# A nanobody interface on a rhodanese-like domain

An arginine at the end of a target helix marks this site, lying against the nanobody's framework and CDR3 with acidic loop residues nearby. The target is a rhodanese-like domain-containing protein from Bacteria candidate phyla. All structures here are computed, and every statement about binding rests on a prediction of interface quality rather than a measurement.

Target sequence: MFVPRKTVGQLVAEAKARIENLTLEQLRAELGRGETQLLDIRDVRERQKLGWIPGSVHVPRGMLEFWLDPTSPYYTGKVDPEKRIVVYCAQGGRSALAADILREMGFPDVAHFEPGFNGWAAAGMPVDRNAPGPSGKSTE

Starting nanobody: QVQLQESGGGLVQAGGSLRLSCAASGNIDSIKRRGWYRQAPGKEREFVAGIVEIYTRYADSVKGRFTISRDNAKNTVYLQMNSLKPEDTAVYYCAARVPLQPDYYWGQGTQVTVSS

Residues are numbered sequentially along each chain, without an antibody numbering scheme. Each trial mutates the template, meaning the best binder so far. Both chains have an R33, and the helical arginine is the target's.

## The salt bridges to the target's loops

Trial 1 combines R57S and Y104N. Binder R57, in CDR2, forms salt bridges with target E35 and D109 and rests against K83. Binder Y104, in CDR3, lies on target R33 and hydrogen-bonds to E35. The modelled interface deteriorates sharply, and the variant cannot be placed reliably. The short replacements may forfeit charge pairing and aromatic packing, but their effects cannot be separated.

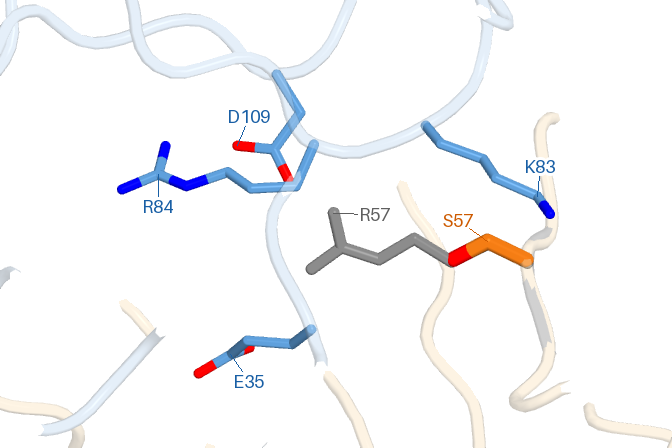
R57S is overlaid on the template's pose, with the old side chain gray, the new one orange, and target E35, K83, R84 and D109 blue. These views use one predicted model apiece and draw its polar contacts as dashes; the text follows the consensus of the predictions, so the two can differ.

Trial 2 pairs R33K in CDR1 with R57N. Binder R33 forms salt bridges with target E20 and D109, close to the like-charged R84, while binder R57 pairs with target E35 and D109. The combination is computed to be strongly unfavorable, with no dependable binding geometry. Lysine keeps the charge but lacks arginine's branched hydrogen-bonding group, and asparagine loses both charge and reach, so either could be responsible.

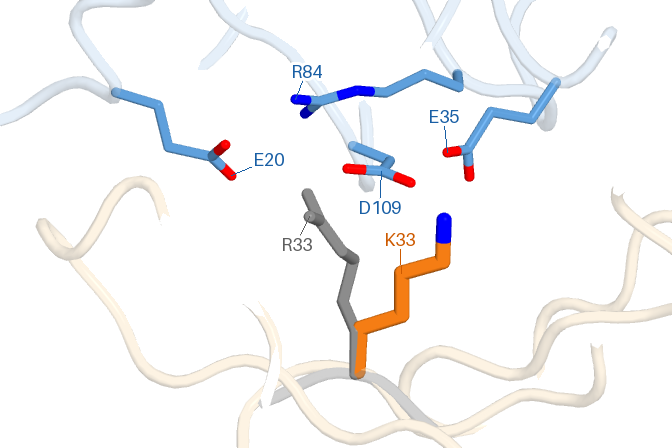
R33K is overlaid on the template's pose beside target E20, E35, R84 and D109.

## The CDR3 and CDR1 surface

Trial 3 introduces P102F in CDR3, where the proline sits against target L22 and Q26. This single mutation makes the modelled interface deteriorate severely, and the phenylalanine's contacts cannot be assigned. Proline may hold the loop in a suitable shape, or the space beside the helix may be too small for a phenyl ring.

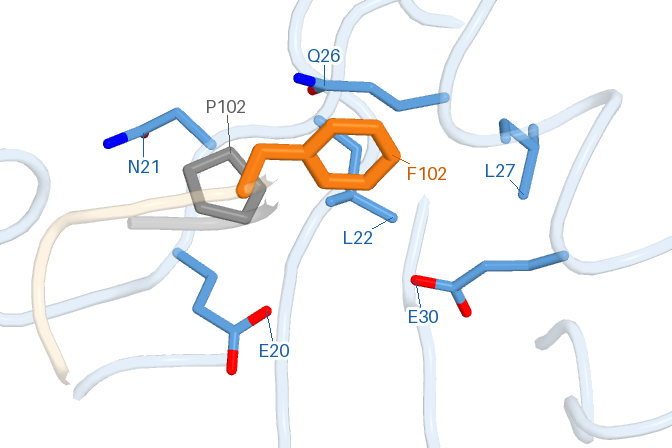
P102F is superimposed on the template's pose near target L22, Q26 and E30.

Trial 4 makes R33K and D103S, altering the binder's partner for target E20 and D109 and the CDR3 aspartate that hydrogen-bonds to target Q26. The pair is computed to be highly unfavorable and leaves the binder's placement uncertain. Serine may be too short to reach the glutamine, although the lysine shared with trial 2 could equally explain the result.

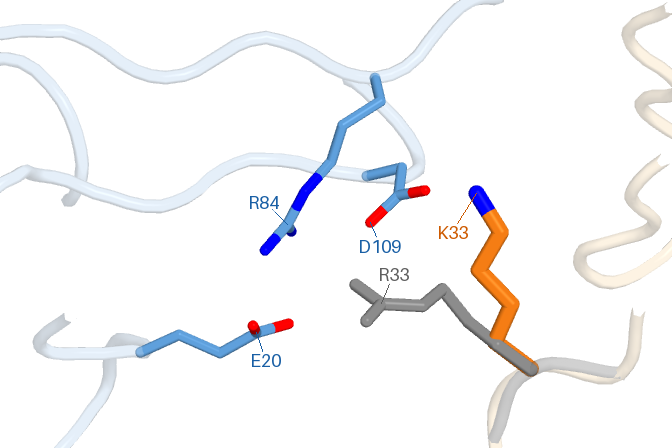
R33K is shown in the template's pose with target E20, R84 and D109.

Trial 5 tests K32H, at a CDR1 lysine that only grazes target P108. The modelled interface deteriorates greatly, and no trustworthy arrangement emerges. So marginal a contact does not explain the loss, though the lysine's positive charge may help near this acidic surface.

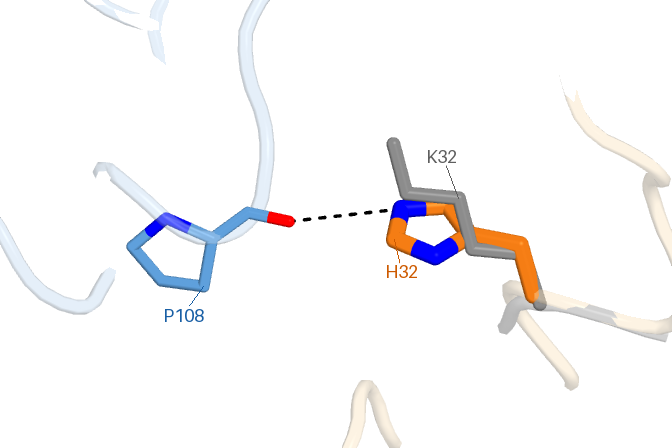
K32H is shown beside target P108.

In trial 6, R33Y replaces the binder arginine paired with target E20 and D109, and D103H replaces the aspartate bonded to target Q26. Together they are computed to be very unfavorable, with no contacts that can be read confidently. Tyrosine cannot form a salt bridge, and histidine changes the hydrogen-bonding geometry, so both are plausible causes. The starting design remains the template.

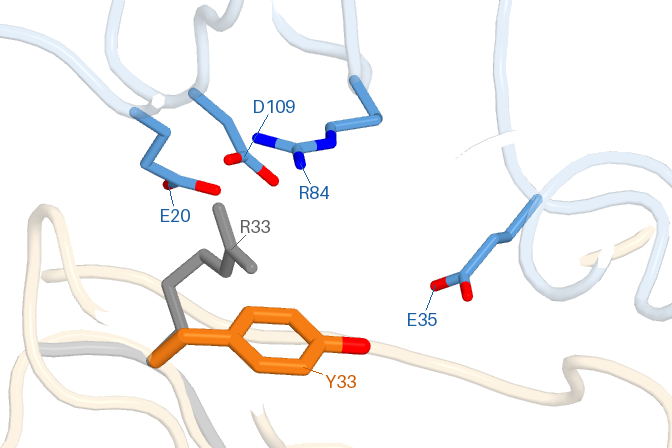
R33Y is overlaid on the template's pose among target E20, E35, R84 and D109.

Trial 7 makes V98L, at a CDR3 valine with no persistent target contact. The modelled interface improves, and this variant becomes the template. Leucine makes no lasting contact either, and binder R33 stops packing against target D109. The contacts do not account for the gain, which may come from the larger side chain supporting the loop's shape.

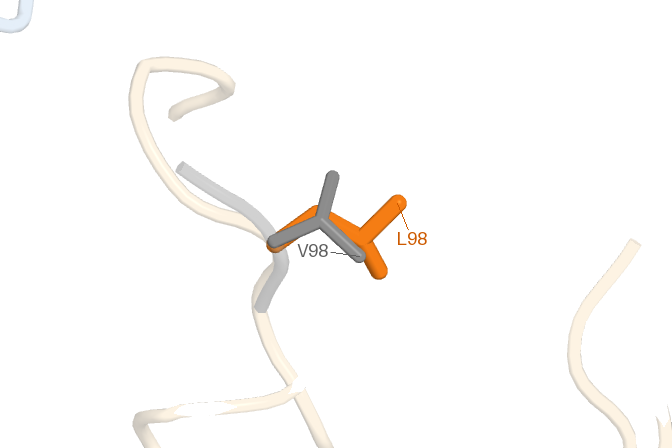
V98L is shown with no target residue near enough to draw.

Trial 8 introduces L100E in CDR3, where leucine rests on target R18 and I19. A steep deterioration of the modelled interface follows, leaving no reliable placement. Although glutamate could in principle pair with the arginine, it probably sacrifices nonpolar packing and adds negative charge near target E20.

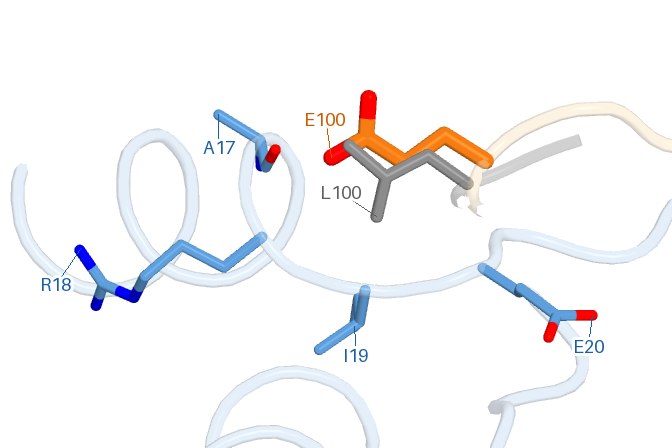
L100E is superimposed on the template's pose beside target A17, R18, I19 and E20.

## The CDR2 patch and the CDR3 contacts

Trial 9 combines Y55H and R57S in CDR2. Binder Y55 lies against target E82 and P108. In this template, binder R57 touches target K83 and R84 and forms a salt bridge with D109. The pair is computed to be favorable, and both mutations join V98L in the template.

Binder H55 keeps the tyrosine's packing and adds a hydrogen bond to target E82, while binder S57 touches only target K83. The new bond may help, as may removing a positive charge from basic neighbors, but neither mutation is tested alone. R57S is thus tolerated here, suggesting that trial 1 reflects Y104N or the different background.

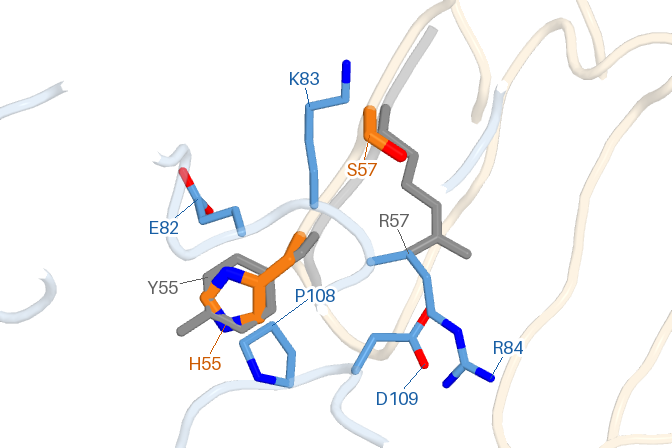
Y55H and R57S are shown with target E82, K83, R84, P108 and D109.

Trial 10 applies H55S to the histidine that hydrogen-bonds to target E82 and lies against E82 and P108. The modelled interface deteriorates heavily, and the binder's position becomes uncertain. Serine is polar but probably too small to supply the ring's packing or reach the glutamate.

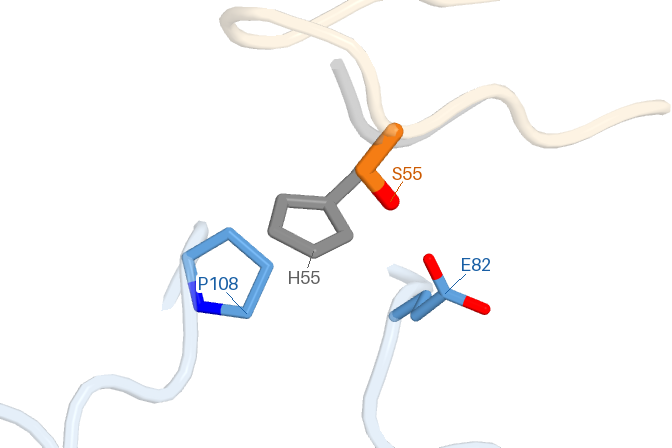
H55S is overlaid on the template's pose next to target E82 and P108.

Trial 11 joins L100M and D103A, at the leucine touching target R18 and I19 and the aspartate bonded to target Q26. The variant is computed to be strongly unfavorable and has no well-defined pose. Alanine's side chain cannot hydrogen-bond, and flexible methionine may pack less snugly than leucine. Their separate costs are unknown.

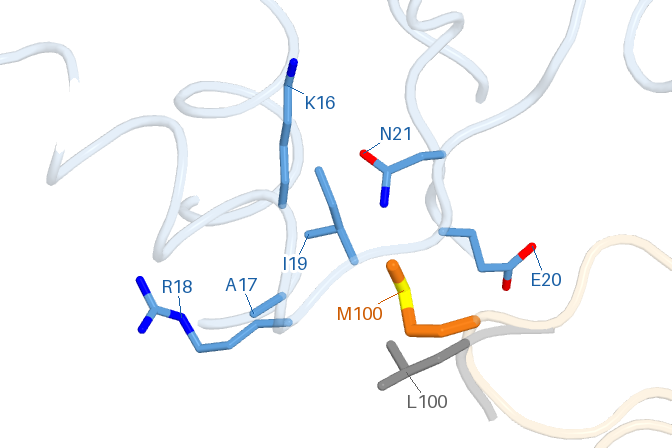
L100M is shown in the template's pose along target residues K16 to N21.

Trial 12 makes H55R, exchanging the ring that contacts target E82 and P108 for a long, positively charged side chain. The modelled interface deteriorates sharply, with no credible new contacts. An opposite charge near the glutamate is apparently insufficient, perhaps because the position needs a compact, flat group.

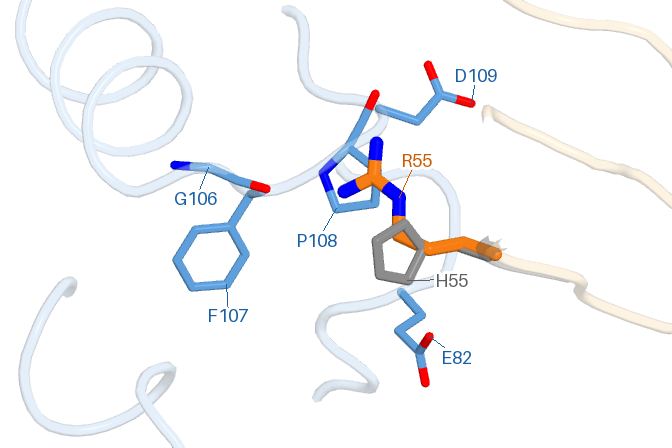
H55R is superimposed on the template's pose near target E82, F107, P108 and D109.

Trial 13 combines H55I with the reversion S57R. The histidine engages target E82 and P108, and the serine touches target K83. This pairing is computed to be highly unfavorable. Binder I55 still packs against target E82 and P108 but lacks the hydrogen bond, while binder R57 lies against target K83 and R84 and regains its salt bridge with D109. That bridge apparently fails to offset the lost hydrogen bond, renewed charge repulsion, or both.

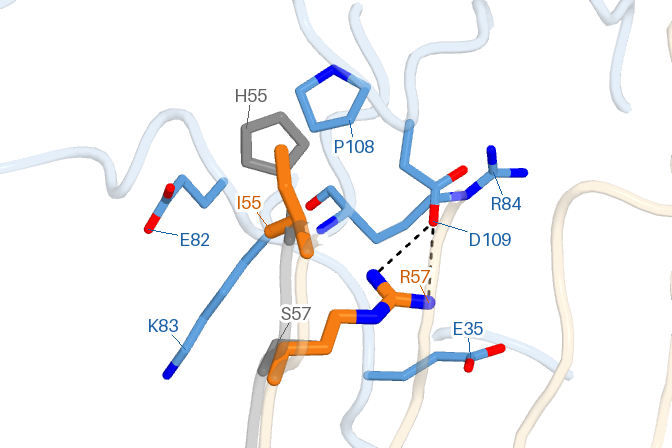
H55I and S57R are shown with target E35, E82, K83, R84, P108 and D109.

Trial 14 tests V52L with D103H. The CDR2 valine sits against target P108 and D109, and the aspartate hydrogen-bonds to target Q26. The modelled interface deteriorates severely, and no pose can be trusted. Leucine may crowd a close-fitting spot, or histidine may disrupt the bond to the glutamine.

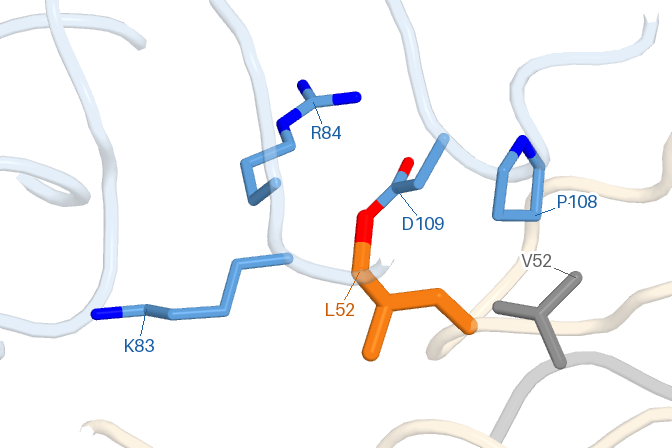
V52L is shown beside target K83, R84, P108 and D109.

Trial 15 makes H55L and Y104F. Binder H55 contacts target P108 and hydrogen-bonds to E82, while binder Y104 lies on target R33 and hydrogen-bonds to E35. The result is computed to be very unfavorable, with the geometry unresolved. Both replacements keep bulk but lose a hydrogen-bonding group, and either loss could matter.

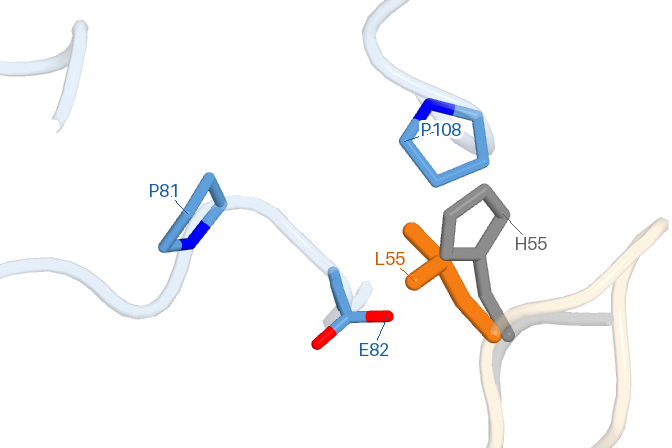
H55L is overlaid on the template's pose near target P81, E82 and P108.

## The interface as a whole

The best design comes from trial 9 and carries V98L, Y55H and R57S. Its modelled interface improves greatly on the start, although it is predicted with only moderate confidence.

Final nanobody: QVQLQESGGGLVQAGGSLRLSCAASGNIDSIKRRGWYRQAPGKEREFVAGIVEIHTSYADSVKGRFTISRDNAKNTVYLQMNSLKPEDTAVYYCAARLPLQPDYYWGQGTQVTVSS

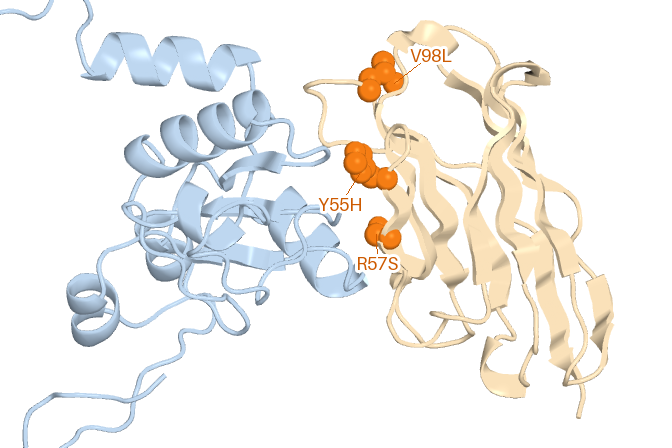
The final complex is shown with the target pale blue, the binder pale orange, and the side chains from Y55H, R57S and V98L as orange spheres.

The predictions favor a binder that surrounds target R33 and E35 with aromatic residues: Y37, F47, Y104 and W106. Both tyrosines hydrogen-bond to target E35, and binder F47 bonds backbone to backbone with target R33, though the framework positions are untested. Positive side chains at binder K32, R33 and R97 meet the acidic patch of target E20 and D109, with the lysine now pairing with E20.

In CDR2, the favored combination is a compact valine at 52, a hydrogen-bonding histidine ring at 55 against target E82 and P108, and a small, neutral serine at 57 beside target K83. In CDR3, it is leucine at 98, a nonpolar leucine at 100 against target R18 and I19, and proline at 102 and aspartate at 103 beside target Q26.

Single mutations in the binder argue against histidine at 32, serine or arginine at 55, glutamate at 100 and phenylalanine at 102. The predictions also favor keeping binder R33, V52, D103 and Y104, but that evidence comes only from paired mutations.